Mutating an antibody Fv against ribosome-binding factor A

The target is ribosome-binding factor A from the FCB group, possibly just one domain of it: MTEHDLPKVKDVIEQTLRERCGDVFELIAVRPDFDQYGDEILVIKAIFNEDRLGAQRTSGLIRHLRPKLAEVGTEAFPIISFIAKSELRDRDLEAFRSY

The starting Fv, numbered sequentially along each chain: VH: EVQLVQSGPELKKPGASVKVSCKASGYTFTSYSINWVRQAPGQGLEWMGWINTITGKPTYADDFKGRFVFSLDTSVSTAYLQISSLKAEDTAVYYCERGTQGTNWGQGTLVTVSS VL: DIQVTQSPSSLSASVGDRVTITCITSTDIDSDLNWYQQKPGKVPKLLISGGSDLQPGVPSRFSGSGSGTDFTLTISSLQPEDVATYYCLQNYEPPYTFGQGTKVEIK

Predicted structure:
């Protein structure tokens, strides 16, 4: 995945997360990376501003996201961590903003 | 406040074309897809398809592959539904909907096709 | 394509009755089924997402249950303002599919 693709990839990730989980995210940080086998991944930290994000709200996200990622030119596997803002220190949140 | 405001009612003859607009406000337009839903008079809801507001790529349900075209103008946060070669059975209310979770709907546009 | 069969097509019940509407899908859709209410002359309103997630502002007499292929919307105590047509929608995979609708009336 090239640097020119990353903004559109990030936009697609944000669209999918908001569309399926609701407008509850303060920050969605995306970083391309490689796993231990050299396969391309997308490391995604989704910081939400509610106390909980139920399983039904996050069901099937990868299934919906992967076709949209392919449409913008990447087969990288998305790895998503959902993190309540209340569980982060300010320092951690600022680190995610620089992804 | 999230709003989807659709263009007004249309009266058309068979064989004509129509273009329904759906102007979005109160949110970032590319943060959600736009879905189109048809409801013929006295009938149920039919999902017609959706358009990805980032890529402009439409997806159509089988019955709507052909004469139905989804498009966008992101500079004015507007989605469009164009129907060509109008038939009497195209008479319906056409709704736009933000995303697939159905939380925000346009008010609907009645398209009437009659001789 | 995923077919959705909704039943009954219409029903008539008294205020206070428990009302049950079902949707059955042709394949397993996990819990990716929404329920909508449409009052006459109004746009559809989402009641329940993800099979069972009650939307904000929706009265607690509405509930959704089921997963896989069998889904149920229940109104525990029917009220006059619940007169409407109810639809389910599978949003598991495109093309998304509405049920045929259930018209609910008061006797």
């Amino acid at each position: 995945m090239t640097e020119h693709d990353l903004p559109k990839v990030k936009d697609v990730i944000e669209q999918t997360l908001r569309e399926r989980c609701g407008d509850v995210f303060e920050l969605i940080a995306v970083r391309p990376d490689f796993d231990q086998y050299g396969d391309e991944i997308l490391v995604i930290k989704a910081i939400f501003n509610e106390d909980r994000l139920g399983a039904q709200r996050t069901s099937g996200l990868i299934r919906h996201l992967r076709p949209k990622l392919a449409e913008v030119g990447t087969e990288a596997f998305p790895i998503i961590s959902f993190i309540a803002k209340s569980e982060l220190r300010d320092r951690d949140l600022e680190a995610f903003r620089s992804y | 406040e999230v709003q989807l405001v659709q263009s007004g009612p249309e009266l058309k003859k068979p064989g004509a074309s129509v273009k329904v607009s759906c102007k979005a406000s109160g949110y970032t337009f590319t943060s959600y897809s736009i879905n189109w839903v048809r409801q013929a008079p006295g009938q149920g809801l039919e999902w017609m398809g959706w358009i990805n507001t980032i890529t402009g790529k439409p997806t159509y349900a089988d019955d709507f592959k052909g004469r139905f075209v989804f498009s966008l103008d992101t500079s004015v946060s507007t989605a469009y539904l164009q129907i060509s070669s109008l038939k009497a059975e195209d008479t319906a209310v056409y709704y736009c909907e933000r995303g697939t979770q159905g939380t925000n709907w346009g008010q609907g546009t009645l398209v009437t096709v009659s001789s | 394509d995923i077919q959705v069969t909704q039943s009954p097509s219409s029903l008539s019940a008294s205020v206070g009755d428990r009302v049950t509407i079902t949707c059955i899908t042709s394949t397993d859709i996990d819990s990716d089924l929404n329920w909508y209410q449409q009052k006459p002359g109004k746009v559809p309103k989402l009641l329940i997402s993800g099979g069972s997630d009650l939307q904000p502002g929706v009265p607690s007499r509405f509930s959704g249950s089921g997963s896989g292929t069998d889904f149920t919307l229940t109104i525990s105590s029917l009220q006059p303002e619940d007169v409407a047509t109810y639809y389910c929608l599978q949003n598991y995979e495109p093309p998304y599919t509405f049920g045929q609708g259930t018209k609910v009336e008061i006797k």

All structures and binding effects here are computer predictions, not measurements.

Round 1 is heavy-chain S31->F, in CDR-H1, where the serine only grazes target Q15 and R18. Next to the starting design, the variant is predicted to bind better. F31 rests against R18, and the likely benefit is that a flat ring covers much more of an arginine side chain than serine can. This variant becomes the reference, the best design so far, on which the next mutation is made.

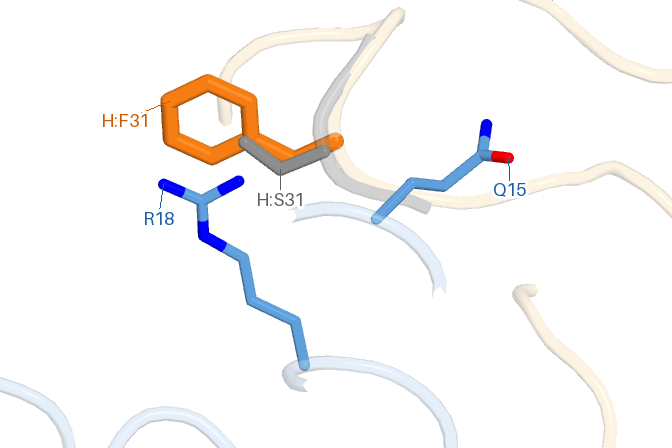
Heavy-chain S31->F beside target Q15 and R18, with the old side chain in gray, the new one in orange and target residues in blue. These views use one predicted model apiece and draw its polar contacts as dashes; the text counts only contacts that most of the models share.

Round 2 is heavy-chain I54->L. This CDR-H2 isoleucine sits against D11, V12 and Q15 on a target helix. Predicted binding falls far below the reference. The variant yields no reliable bound structure, so there are no new contacts to read. Leucine is the same size but branches farther from the backbone, which suggests that shape matters here as well as hydrophobicity. I54 stays.

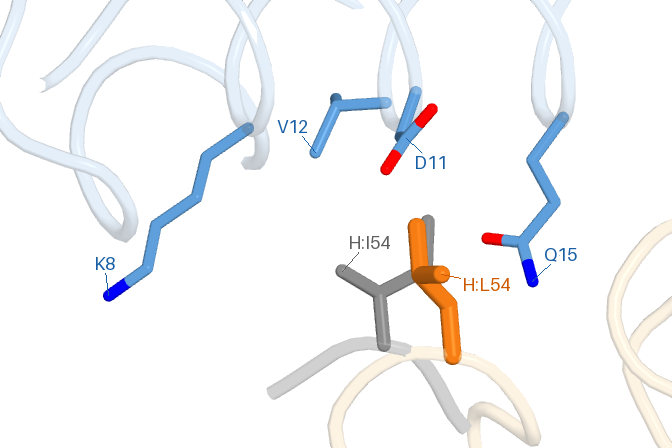
Heavy-chain I54->L with target K8, D11, V12 and Q15.

Round 3 is light-chain D30->L, replacing a CDR-L1 aspartate that forms a salt bridge with target R63. The mutation leaves predicted affinity about where it was. L30 merely brushes target S59 and R63, so the lost bridge apparently contributes little, perhaps because water competes for it. The reference keeps D30.

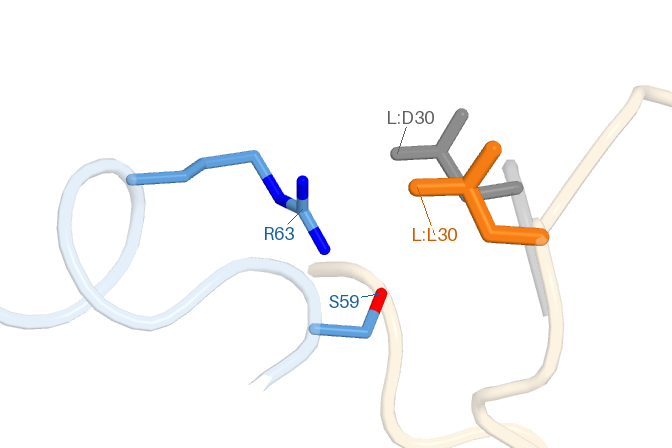
Light-chain D30->L with target S59 and R63.

Round 4 is heavy-chain I54->K, at the isoleucine lying on target D11, V12 and Q15. Set against the reference, the variant's computed binding is far inferior. The complex cannot be modelled with confidence, so I can only guess that a flexible, charged chain is a poor substitute for a compact hydrophobic one. The mutation is dropped.

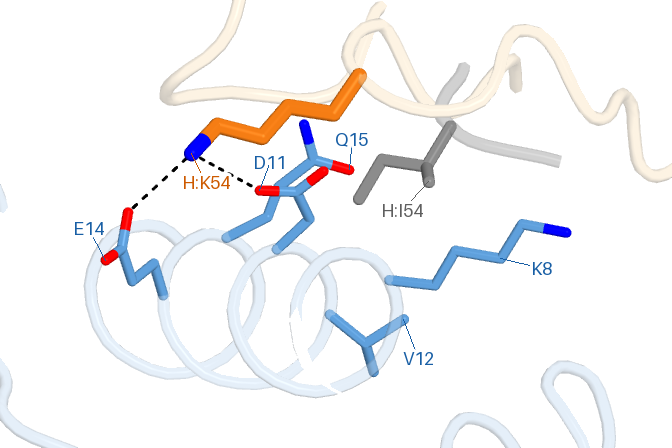
Heavy-chain I54->K with target K8, D11, V12, E14 and Q15.

Round 5 is heavy-chain S33->H. The CDR-H1 serine hydrogen-bonds to target E19 through both its backbone and its hydroxyl. Next to the reference, this variant is predicted to bind worse. H33 keeps both kinds of bond, leans on E19 and adds a hydrogen bond to target K68, while heavy-chain T100 picks up the E19 backbone. These extra contacts don't explain the decline, though a rigid ring may be awkward to fit here. S33 is retained.

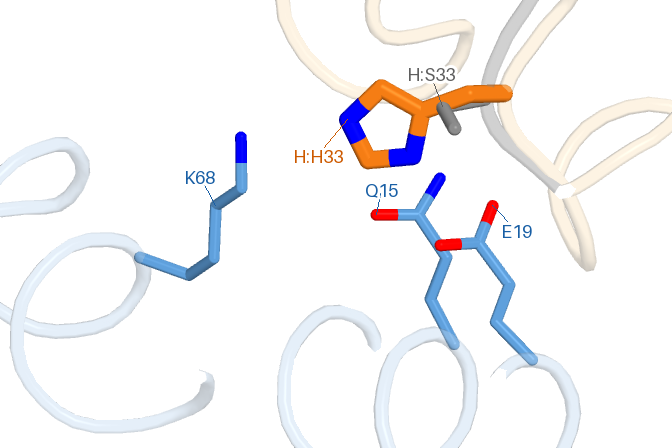
Heavy-chain S33->H with target Q15, E19 and K68.

Round 6 is heavy-chain Q101->Y, in CDR-H3, where the glutamine makes only glancing contact with target E19 and R20. Predicted binding is flat against the reference. Y101 is just as loosely engaged, and elsewhere light-chain D30 trades its salt bridge with target R63 for a hydrogen bond to S59. An aromatic ring presumably helps only if it settles onto something. Q101 remains.

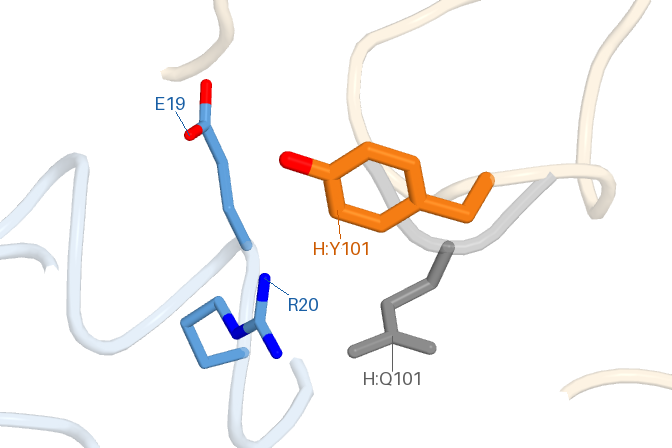
Heavy-chain Q101->Y with target E19 and R20.

Round 7 is light-chain Y92->F. This CDR-L3 tyrosine lies against target R63 and hydrogen-bonds to it through backbone and side chain. The mutation makes no real difference to predicted affinity. F92 still covers R63, and its backbone bonds to both R63 and H64 of the target. The hydroxyl therefore looks dispensable, but with nothing gained the reference keeps Y92.

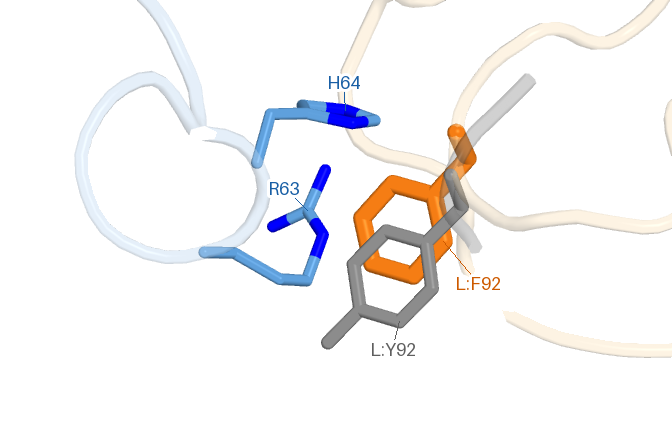
Light-chain Y92->F with target R63 and H64.

Round 8 is light-chain D32->E, at a CDR-L1 aspartate that forms salt bridges with target R20 and R63. Compared with the reference, the variant's computed binding is superior. E32 holds on to both arginines and adds a hydrogen bond to target H64. The extra methylene probably lets the same negative charge reach farther into this basic cluster. E32 joins heavy-chain F31 in the new reference.

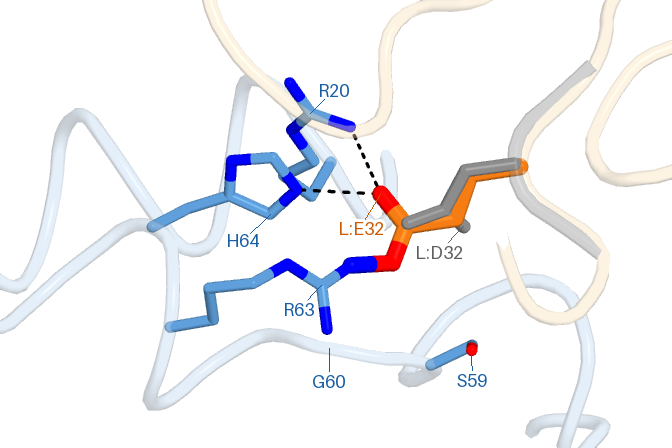
Light-chain D32->E with target R20, S59, G60, R63 and H64.

Round 9 is light-chain G50->Y. The glycine, in CDR-L2, hardly reaches target Q56. The variant is predicted to bind the target better than the reference does. Y50 nestles against target R20, Q56 and R57 and hydrogen-bonds to the R20 backbone. Light-chain E32 now also presses on target H64, while heavy-chain W50 loses contact with target K68. Tyrosine seems to fill space that glycine leaves empty, with a ring for the long side chains and a hydroxyl for the backbone. Y50 is carried forward.

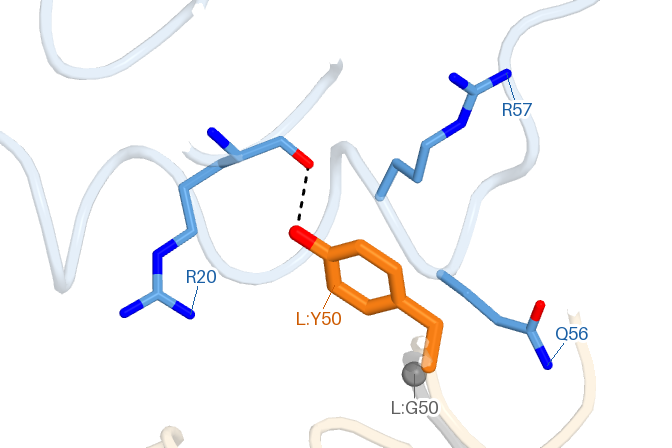
Light-chain G50->Y with target R20, Q56 and R57.

Round 10 is heavy-chain N52->L, replacing a CDR-H2 asparagine that hydrogen-bonds to target Q15. Predicted binding is sharply down against the reference. L52 cannot make that bond and touches target K68 instead. Also gone are the salt bridge from heavy-chain K57 to target E71, the close fit of light-chain E32 against H64 and the hydrogen bond from light-chain Y96 to R20. Losses on both chains suggest that N52 helps seat the whole Fv, and it stays.

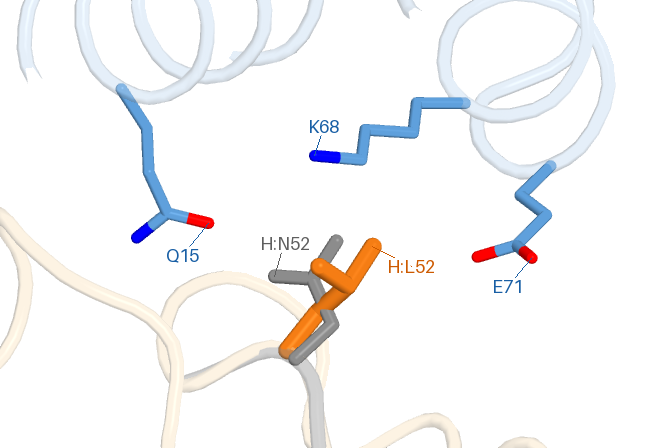
Heavy-chain N52->L with target Q15, K68 and E71.

Round 11 tries heavy-chain I54->K on the updated reference, where the isoleucine contacts target K8, D11, V12 and Q15. The mutation severely compromises predicted affinity. This time a complex can be read: K54 forms a salt bridge with D11 but leaves the rest of the patch. On the light chain, the N91 and Y92 backbones gain bonds to target H64, while the N91 backbone and Y96 lose theirs to R20, and E32 no longer presses on H64. The new charge pair apparently cannot replace isoleucine's fit, so I54 is kept.

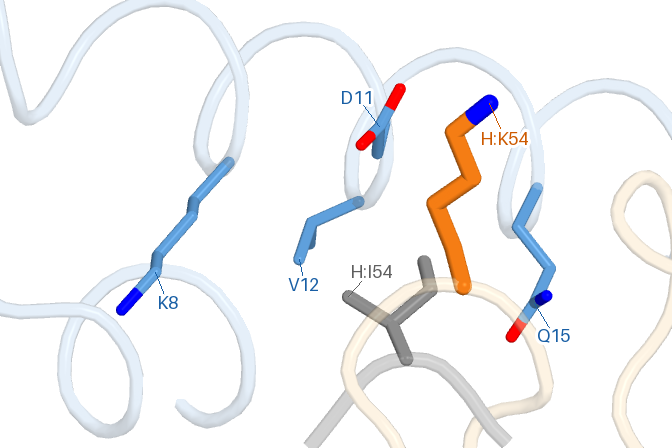
Heavy-chain I54->K with target K8, D11, V12 and Q15.

Round 12 is light-chain Y96->H, at a CDR-L3 tyrosine that hydrogen-bonds to target R20. The variant's computed binding is essentially indistinguishable from the reference's. H96 only skims R20. Meanwhile light-chain D53 gains a salt bridge with target R57, and the light-chain Y92 backbone lets go of R63. These changes may cancel out, or the tyrosine's bond may be worth little. Y96 stays in place.

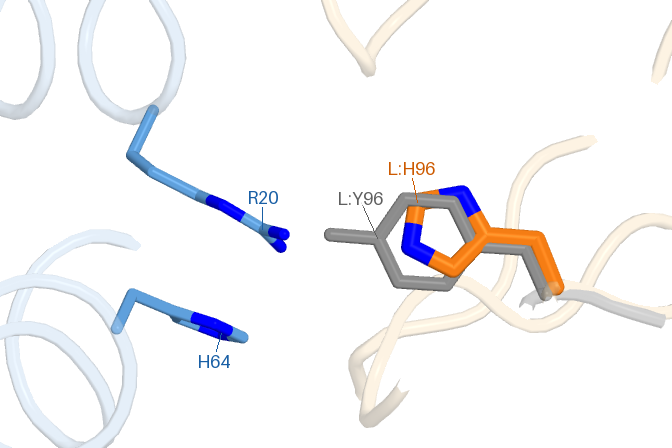
Light-chain Y96->H with target R20 and H64.

Round 13 is heavy-chain F31->W, enlarging the ring that rests on target R18. The variant and the reference are predicted to bind about equally well. W31 lies on the same arginine and finds no new partner, so phenylalanine probably already covers the useful surface. The reference keeps F31.

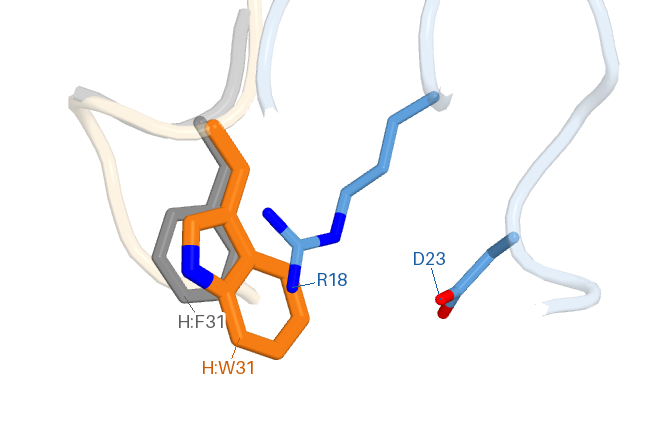
Heavy-chain F31->W with target R18 and D23.

Round 14 is heavy-chain K57->E, reversing the charge of a CDR-H2 lysine that lies along target E71 and forms a salt bridge with it. Predicted binding holds level with the reference. E57 still touches E71, and heavy-chain N52 and T55 now hydrogen-bond to that glutamate. Those bonds may make up for the bridge, or it may never have mattered much. K57 remains.

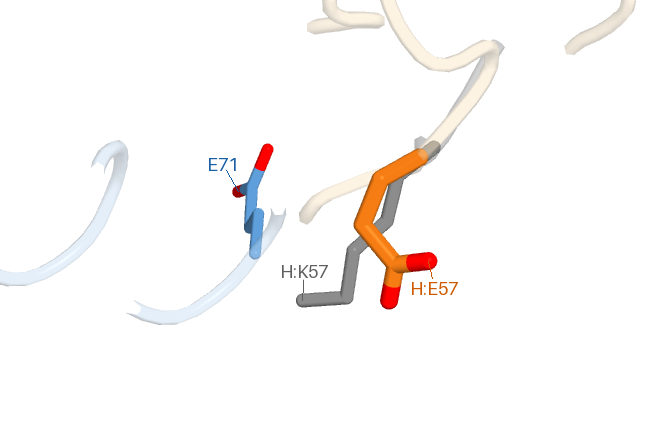
Heavy-chain K57->E with target E71.

Round 15 is heavy-chain S33->Q, at the serine whose backbone and hydroxyl both bond to target E19. The mutation spares predicted affinity without improving it. Q33 keeps both kinds of bond, leans on E19 and hydrogen-bonds to target K68, just as histidine does in round 5. These contacts cannot account for the different outcomes, but a flexible amide may fit more easily than a ring. S33 is retained.

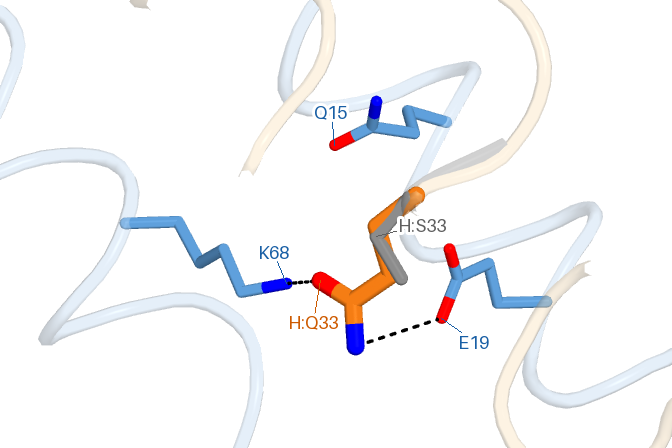
Heavy-chain S33->Q with target Q15, E19 and K68.

Round 16 is light-chain D30->Q. In the current reference, this aspartate only brushes target S59 and R63. Set against that reference, the variant's computed binding is about the same. Q30 makes similarly faint contact with target S59, G60 and R63. Together with the leucine result, this points to a peripheral position that cares little about charge. D30 stays.

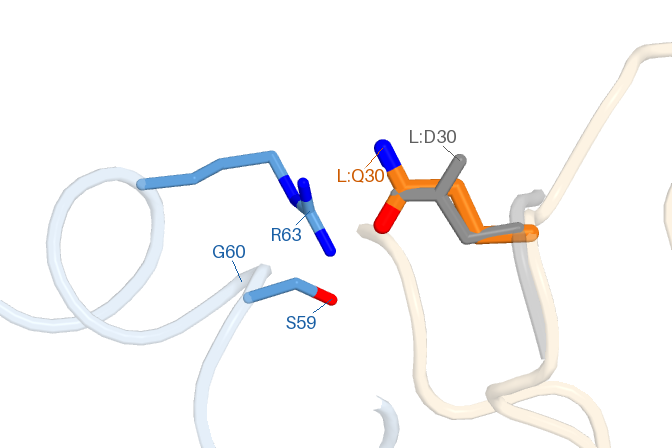
Light-chain D30->Q with target S59, G60 and R63.

Round 17 is light-chain Y96->P, replacing the tyrosine that hydrogen-bonds to target R20. This variant is predicted to bind worse than the reference. P96 has no lasting contact with the target. The light-chain N91 backbone switches from target R20 to H64, the Y92 backbone also picks up H64, and E32 loses its close fit there. Since histidine gives up the tyrosine's bond at no evident cost, the likelier problem is that proline reshapes the loop or removes a supporting aromatic ring. The mutation is dropped.

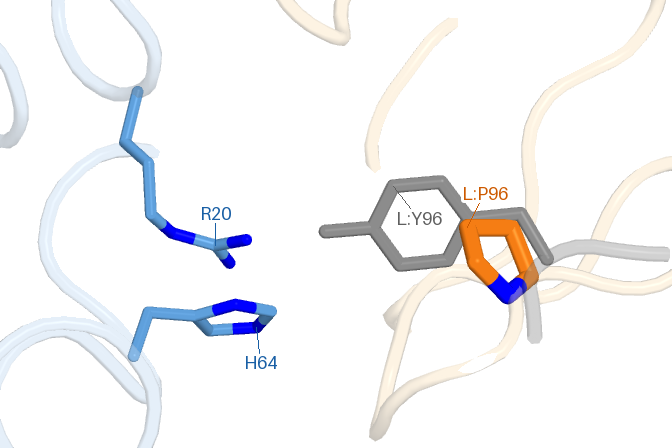
Light-chain Y96->P with target R20 and H64.

Round 18 is heavy-chain Y32->D, at a CDR-H1 tyrosine that lies across target R18 and E19. Predicted binding drops steeply from the reference. D32 gives up the ring's contacts and puts a negative charge close to E19. Lost packing and repulsion probably both contribute, though this mutation cannot separate them. Y32 is kept.

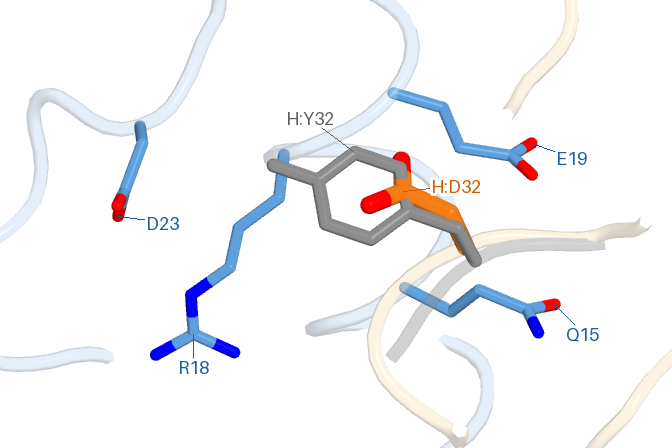
Heavy-chain Y32->D with target Q15, R18, E19 and D23.

The best design overall is the round 9 reference, carrying heavy-chain S31->F with light-chain D32->E and G50->Y. It is predicted to bind far better than the starting Fv, and its interface is modelled with confidence.

Its sequence is: VH: EVQLVQSGPELKKPGASVKVSCKASGYTFTFYSINWVRQAPGQGLEWMGWINTITGKPTYADDFKGRFVFSLDTSVSTAYLQISSLKAEDTAVYYCERGTQGTNWGQGTLVTVSS VL: DIQVTQSPSSLSASVGDRVTITCITSTDIDSELNWYQQKPGKVPKLLISYGSDLQPGVPSRFSGSGSGTDFTLTISSLQPEDVATYYCLQNYEPPYTFGQGTKVEIK

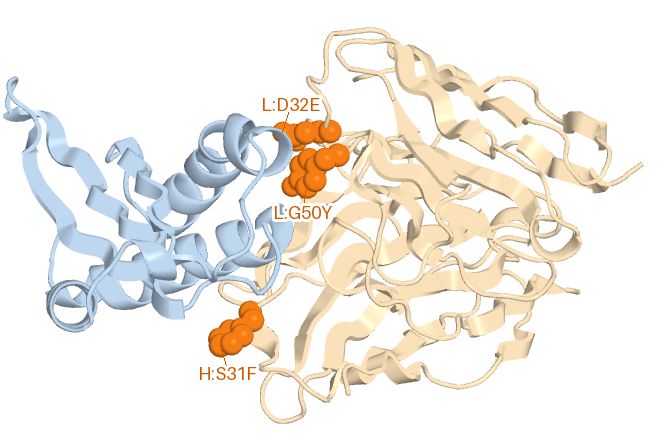
The whole final complex, with the target in pale blue, the binder in pale orange and side chains that differ from the start as orange spheres.

On the heavy chain, the predictions favor a close fit to the target helix running from K8 to R20. That means isoleucine at 54 against K8, D11, V12 and Q15, asparagine at 52 bonding to Q15, and aromatic rings at 31 and 32 over R18 and E19, with phenylalanine large enough at 31. Position 33 holds target E19 with serine or glutamine.

On the light chain, they favor glutamate at 32 reaching target R20, R63 and H64, and tyrosine at 50 filling the space by R20, Q56 and R57. Either ring tried at 92 serves against R63, and 96 accepts tyrosine or histidine. Light-chain 30 and heavy-chain 57 and 101 tolerate the substitutions tried but gain nothing from them.

The predictions argue against leucine or lysine at heavy-chain 54, leucine at heavy-chain 52, histidine at heavy-chain 33, an acid at heavy-chain 32 beside target E19, and proline at light-chain 96. What they reward is extending lightly engaged or short side chains onto the target's arginine-rich surfaces while leaving the fit around Q15 and E19 intact.